# Mutating a helical minibinder against an S4 domain-containing protein

A surface that sets exposed hydrophobic side chains among arginines poses an awkward chemical problem. A partner has to cover the greasy part while accommodating charges and backbone groups that would otherwise be solvated by water. The surface here belongs to an RNA-binding S4 domain-containing protein from an unclassified Sphingomonas, and the partner is an 83-residue helical minibinder. All structures here are models, so every effect on binding is a prediction.

Target sequence: MRLDRYLHCIRLVKSRTLAQALIEGGHVRVDRKRVAKTSEDVRVGSIIALPLHGQVRVIEVLVLPLRRGPPAEARTCYAERIEPPQNANVSQQRLAD

Starting binder: QNEEDKEEAVETYMDVFYSRIKKFYEKKMGRPPSGRVKRIYRKYRRKLKREAEEMESSEEIRRAYKTFLREAMRIIDEEAREQ

Predicted starting complex, target first:
């Protein structure tokens, strides 16, 4: 599945265009390699590291969705490999980083 | 597994770090960066990799990254004042 479509379908980014910009920025890693190609292939078991909202997320691909479904469906498609920071009281810091 | 995941986080933070200090250098010096920015990046990449070994949470890694970014920007800013 294309990386840009995957990130959009699992609701980590709001649009496919934003996913493409994030990937082309050169800060996304798939299976321990930097990637810049928005069509990079991802598969079940792929490990993706990416910067979002001032923090780095490391996720494992669990399901390749056929569509951008509702949030509950999207959350079943991946697992966090490292614990994210604490909840909403940190949110106002994420955009500056 | 956990250590590999921390390494991925560190490398991703440091990719962002390099991009940001390159842009900051260009803004402050008025020219494209040279080998100086790479040397700063390599110094802090080694430092973050070493310190992350002792860290238990992604928030600790994030805080160290932010501290190092601030330090690197201060170094660049001080050098710009010497031109």
């Amino acid at each position: 599945m294309r990386l840009d479509r995957y990130l959009h379908c699992i609701r980590l980014v709001k649009s496919r265009t934003l996913a493409q910009a994030l990937i082309e920025g050169g800060h996304v890693r798939v299976d321990r390699k930097r990637v810049a190609k928005t069509s990079e292939d991802v598969r079940v078991g792929s490990i993706i590291a990416l910067p979002l909202h001032g923090q780095v997320r490391v996720i494992e691909v669990l399901v390749l969705p056929l569509r951008r479904g509702p949030p509950a469906e999207a959350r079943t498609c991946y697992a966090e490999r490292i614990e994210p920071p604490q909840n909403a009281n940190v949110s106002q810091q994420r955009l500056a980083d | 597994q956990n250590e590999e995941d921390k390494e991925e986080a560190v490398e991703t933070y440091m990719d962002v770090f390099y991009s940001r200090i390159k842009k900051f250098y260009e803004k402050k010096m008025g020219r494209p960066p040279s080998g100086r920015v790479k040397r700063i990046y390599r110094k802090y990449r080694r430092k973050l990799k070493r310190e992350a070994e002792e860290m238990e949470s992604s928030e600790e890694i994030r805080r160290a990254y932010k501290t190092f970014l601030r330090e690197a920007m201060r170094i660049i800013d001080e050098e710009a004042r010497e031109q």

In the starting model, binder helix 1 lies across the target's strands. Binder T12 rests on target A49, L50 and V56, Y13 on Q55 and V56, and V16 on H27 and P51. Binder D5, E7, E8 and D15 pair with target R81, R32, R29 and R34, respectively. From helix 3, S58 and R62 hydrogen-bond to the target backbone at E83 and G54.

Each mutant is compared with the parent sequence, meaning the best design so far. Mutations are always in the binder.

## E8Q and Y13L

Together, E8Q and Y13L give a large predicted loss. Q8 stays against target R32 and hydrogen-bonds to its backbone, but the salt bridge to R29 is gone. L13 still covers target V56, while giving up the tyrosine's contact with Q55 and its hydrogen bond to the V56 backbone. Either missing polar interaction could be responsible.

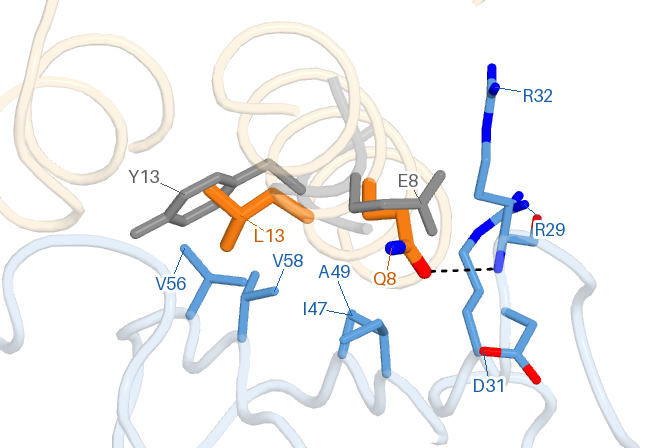
E8Q and Y13L near target R29, R32 and V56, with old side chains in gray, new ones in orange and target residues in blue. Each close-up shows one of several predicted models, with close polar atoms joined by dashes; the discussion ignores those that don't recur across predictions.

## E4D and Y65R

Computed binding falls sharply with E4D and Y65R, and the mutant has no reliable placement on the target. Binder E4 only grazes target R32 in the parent sequence, and Y65 makes no consistent contact, so the interface does not explain this. Replacing an aromatic residue in helix 3 might disturb the binder's own packing.

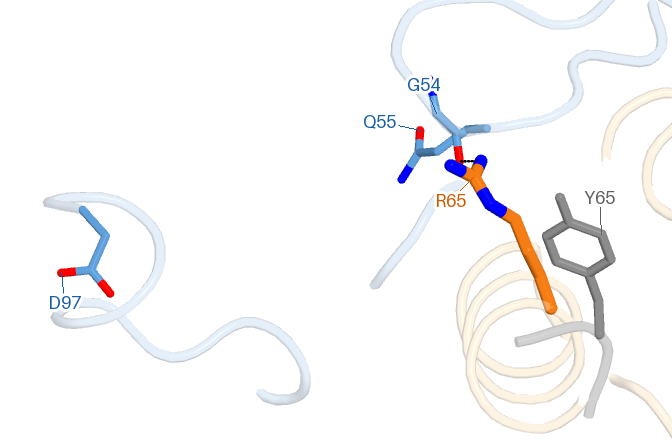
Y65R with target G54, Q55 and D97.

## E8N and Y13V

The combination of E8N and Y13V also brings a large predicted loss, with no dependable model of the complex. Asparagine lacks the charge that pairs with target R29, and valine has neither the tyrosine's reach nor a hydroxyl to offer the V56 backbone. The same two positions have changed together again, so their effects remain entangled.

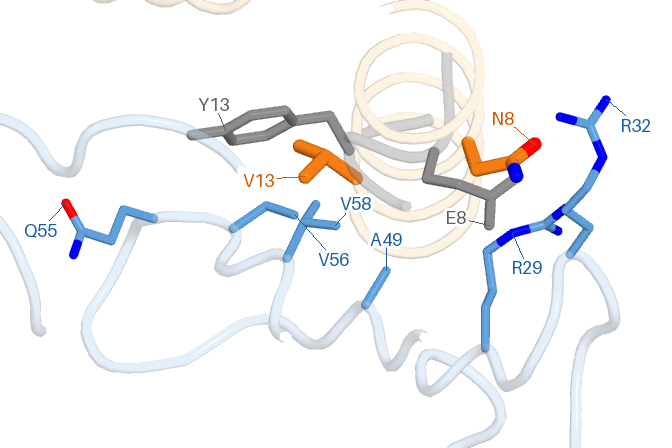
Y13V and E8N, laid onto the parent pose, near target R29, R32, Q55 and V56.

## Q1E and R62E

With Q1E and R62E, computed binding goes far down and the docking becomes uncertain. Binder Q1 only brushes target R81, whereas R62 lies on Q55 and hydrogen-bonds to the G54 backbone. A carboxylate facing that backbone carbonyl could be unfavorable, although the pair cannot separate this from an effect at the N terminus.

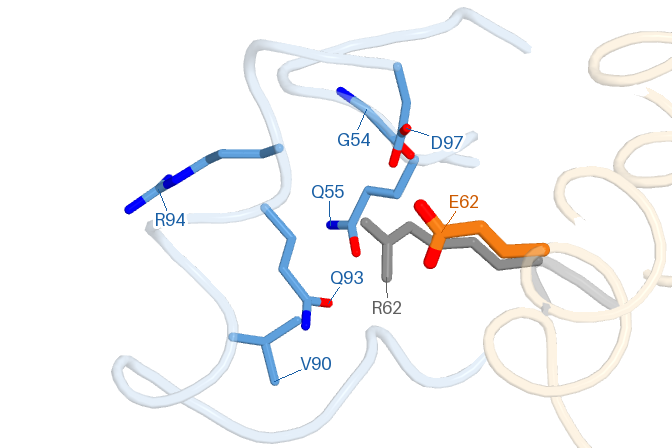
R62E, laid onto the parent pose, with target G54, Q55 and D97.

## K6A and D15R

K6A with D15R produces a large predicted loss. No trustworthy pose emerges, so we can only reason from the parent sequence, where K6 hardly meets target I82 and D15 forms a salt bridge with R34. Putting arginine beside target R34 and R29 would turn attraction into repulsion, making D15R the likelier cause.

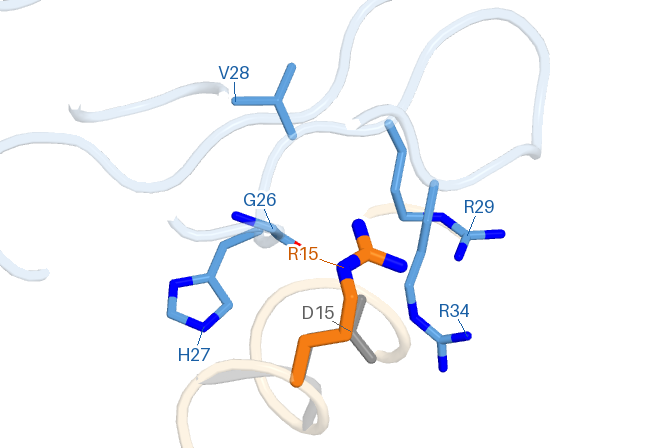
D15R, laid onto the parent pose, near target H27, R29 and R34.

## D5E and V16S

Computed binding drops steeply for D5E and V16S. E5 still touches target V58 and R81, but loses I82 and the R81 salt bridge, so keeping the charge does not preserve the geometry. S16 leaves target P51 and only skims H27, removing hydrophobic cover. Binder S58 also loses its hydrogen bond to the E83 backbone, while E59 gains one to target Q55.

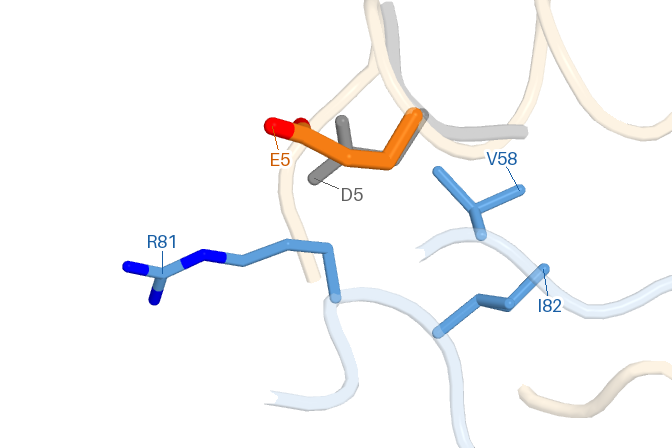
D5E with target V58, R81 and I82.

## E4A and M73K

E4A and M73K deliver a predicted gain, and this mutant becomes the parent sequence. The direct contacts do not account for it: position 4 only grazes target R32 before and after, and position 73 has no lasting contact either way. Alanine's preference for helices may help near the start of helix 1, but neither mutation is tested alone.

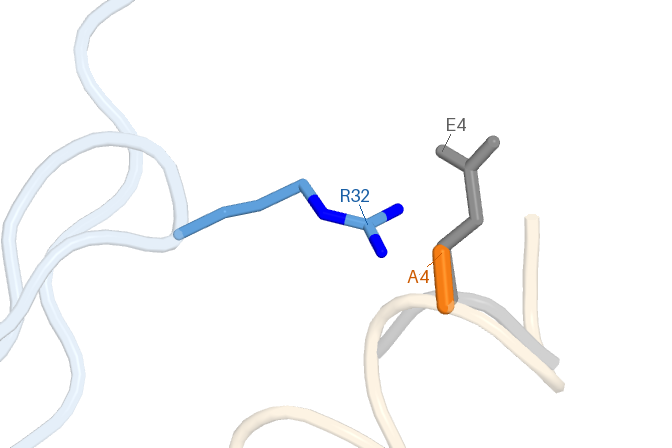
E4A beside target R32.

## E8N and K66R

Computed binding is essentially unchanged by E8N and K66R, so the parent sequence stays. N8 keeps contact with target R32 but loses the R29 salt bridge, and position 66 remains off the interface. Binder D15 now pairs with R29, perhaps compensating, while E11 leaves R29 and S19 loses the hydrogen bond it makes to target H27 in the parent sequence. E8N is tolerated here, which shifts suspicion for the earlier E8N and Y13V loss toward position 13.

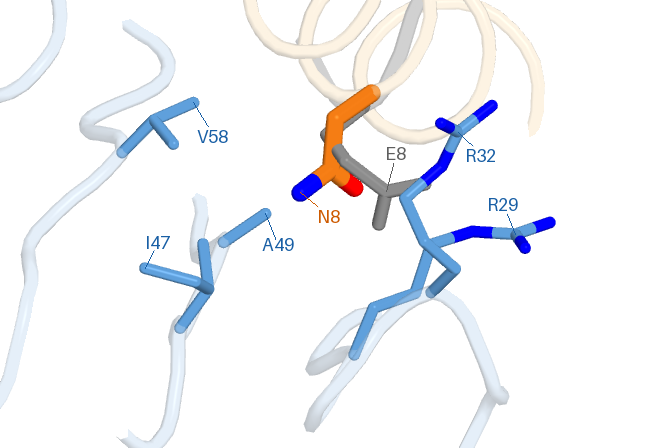
E8N with target R29, R32, I47, A49 and V58.

## E8W and S19L

A large predicted loss follows E8W and S19L, and the binder has no well-defined position. The mutations remove the groups that interact with target R29 and H27, yet the previous mutant loses both interactions at no clear cost. Added bulk is a more plausible problem, from tryptophan between the target arginines, leucine beside H27, or both.

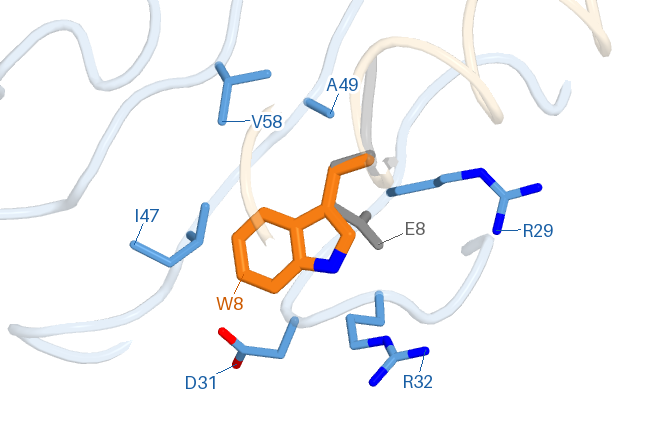
E8W near target R29, D31, R32 and I47.

## A4S and E8I

A4S and E8I leave computed binding about level, and neither is carried forward. S4 adds a hydrogen bond to target R32, and I8 lies against the same arginine, whose aliphatic stem can accept a nonpolar neighbor. The salt bridge from position 8 to R29 is lost, and once again binder D15 takes up that partner. Position 8 apparently need not be acidic in this setting.

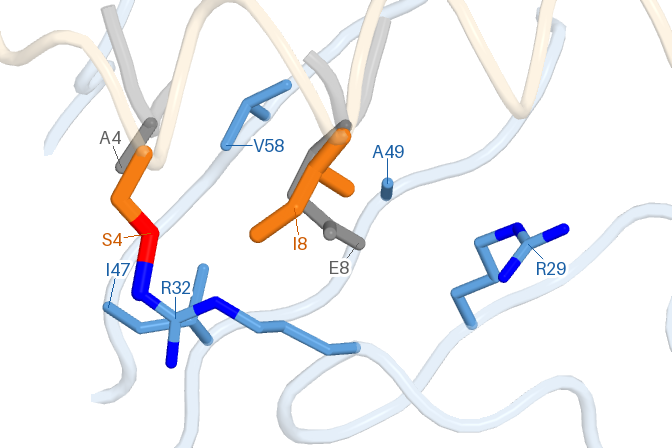
E8I and A4S with target R29, R32, I47 and V58.

## A9M and S58A

There is no clear predicted gain or loss from A9M and S58A, and the parent sequence stands. M9 settles onto target V56, V58 and I82, which alanine scarcely reaches. A58 gives up the serine's contact with I82 and its hydrogen bond to the E83 backbone, touching P84 and P85 instead. Better hydrophobic coverage may offset the lost bond, or both changes may matter little.

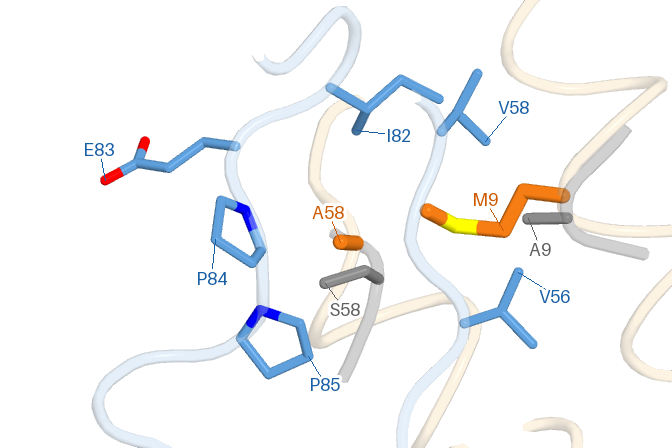
S58A and A9M with target V56, V58, I82, E83, P84 and P85.

## D5Q and Y13L

Computed binding plunges with D5Q and Y13L, leaving no credible docked structure. Glutamine cannot reproduce the salt bridge from D5 to target R81, and leucine cannot hydrogen-bond to the V56 backbone as Y13 does. Y13L has now accompanied a large predicted loss with different partner mutations, which strengthens the case for tyrosine.

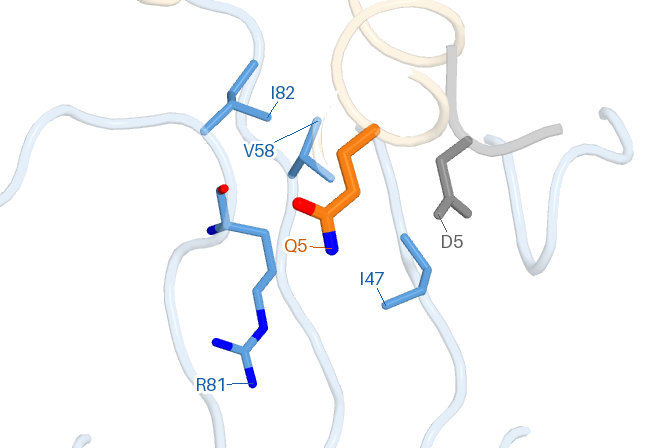
D5Q near target I47, V58, R81 and I82.

## A4P and Y13R

A4P and Y13R incur a large predicted loss, again without a reliable pose. Position 4 makes little contact, but proline could distort the start of helix 1. Arginine can donate hydrogen bonds, yet it replaces the flat ring lying on target Q55 and V56 with a flexible, charged chain. Either substitution could be damaging.

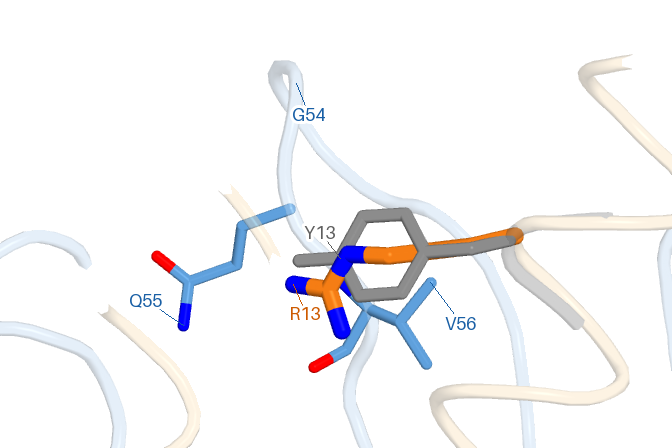
Y13R, laid onto the parent pose, with target G54, Q55 and V56.

## V16D and R62H

Computed binding goes down with V16D and R62H. H62 preserves the arginine's contact with target Q55 and the hydrogen bond to the G54 backbone. D16, however, loses P51 and makes only glancing contact with H27, much as serine does. This suggests that position 16 needs a nonpolar side chain. New contacts from binder S57 to target E83 and from S58 to the V56 backbone do not rescue the mutant.

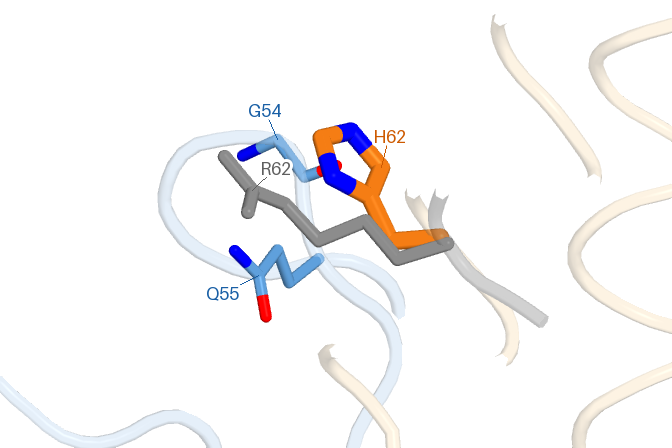
R62H with target G54 and Q55.

## D5Q and S58V

The result for D5Q and S58V is a predicted loss. Q5 spreads over target I47, V58, R81 and I82 and hydrogen-bonds to the backbone of the latter pair, but forfeits the R81 salt bridge. V58 of the binder touches target I82 and P85 and bonds to E83 through its main chain. The broader contact may not repay the lost ion pair, though valine's poor helix propensity could also contribute.

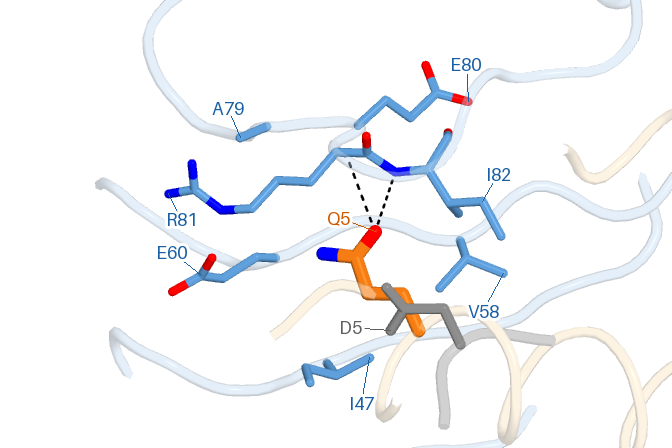
D5Q with target I47, V58, R81 and I82.

## E11D and E59K

E11D and E59K send computed binding down. The shorter D11 still lies against target R29, while K59 loses the contact that E59 makes with P85. Reversing a charge toward positive may be unwelcome near such a basic target, and aspartate is less comfortable in a helix than glutamate. The contacts do not distinguish these explanations.

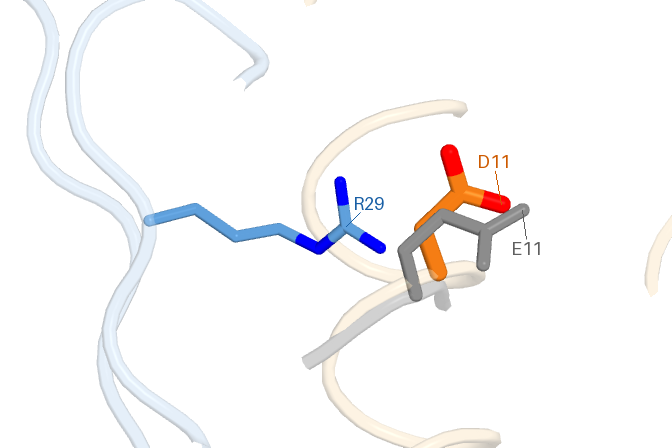
E11D beside target R29.

## E56R and R62G

E56R and R62G yield a predicted gain and join E4A and M73K in the parent sequence. R56, in the loop before helix 3, just reaches target I82 and E83, where glutamate has no stable contact. G62 abandons G54 and Q55. Meanwhile, binder S57 comes to rest on target E83, and S58 hydrogen-bonds to the V56 backbone.

Removing the long side chain may let this segment reseat, and R56 may complement the acidic E83. The same serine contacts appear in the V16D and R62H mutant, however, so they do not guarantee a gain. Since R62 proves dispensable here, its lost hydrogen bond alone is a poor explanation for the earlier R62E result.

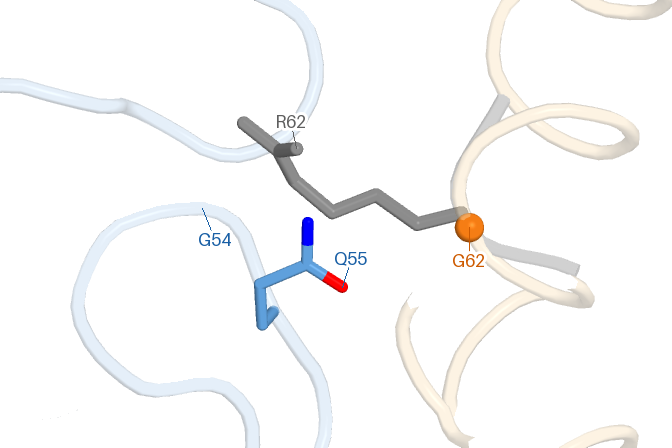
R62G with target G54 and Q55.

## A9Y and S19D

With A9Y and S19D, computed binding declines. Y9 covers target V56, V58 and I82, as methionine does, and D19 presses more closely on H27 than serine. Binder S57 loses target E83, and S58 swaps its hydrogen bond to the V56 backbone for one to E83. A rigid ring at position 9 may displace this neighboring segment, although the new charge at 19 could share the blame.

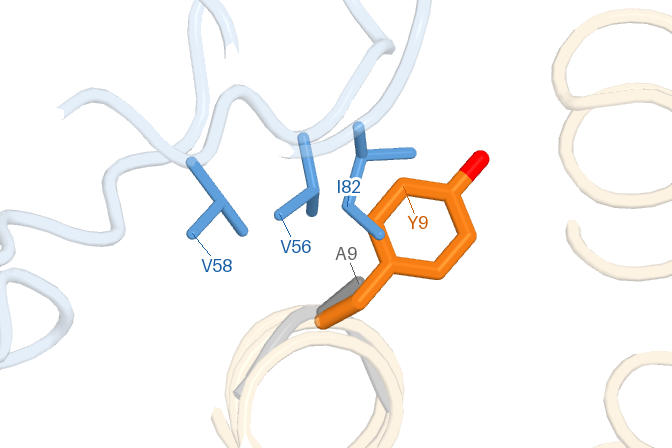
A9Y with target V56, V58 and I82.

## E4A, E56R, R62G and M73K together

The best design carries these four mutations. It shows a predicted gain over the starting binder, with a confidently modeled interface.

Final binder: QNEADKEEAVETYMDVFYSRIKKFYEKKMGRPPSGRVKRIYRKYRRKLKREAEEMRSSEEIGRAYKTFLREAKRIIDEEAREQ

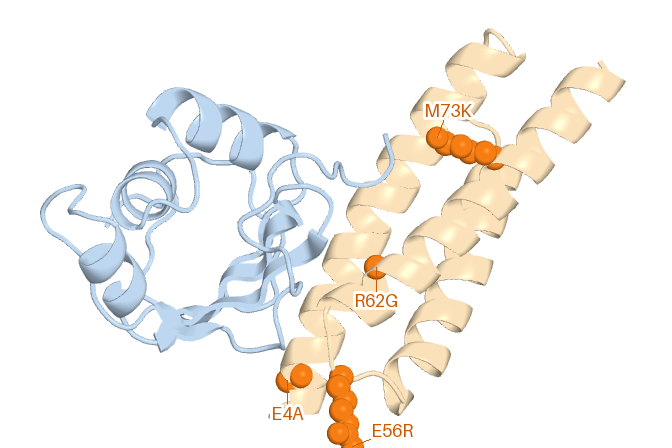
The final complex, with the target in pale blue, the binder in pale orange and side chains that differ from the start as orange spheres.

## What this target wants

The predictions favor a helix that covers the target's hydrophobic strand surface and presents acids to the surrounding arginines. Binder Y13 has the strongest support, combining a ring on Q55 and V56 with a hydrogen bond to the V56 backbone; every mutant replacing it shows a large predicted loss. Nonpolar V16 suits target H27 and P51. T12 sits centrally on A49, L50 and V56, though it is never varied.

At the rim, the models favor aspartate at binder position 5 for target R81 and at 15 for R34. Position 8 is more permissive, accepting glutamate, asparagine or isoleucine, and position 9 accepts alanine or methionine. Around the start of helix 3, the favored arrangement has R56 and G62, with S57 and S58 against target E83 and the V56 backbone.

The predictions argue against a positive charge at 15, polar residues at 16, an acid at 62 and, more tentatively, large aromatics at 8 or 9. All mutations come in pairs, so these individual preferences remain inferences. Extra contact alone is a poor guide, as several mutants touch more of the target without any predicted gain.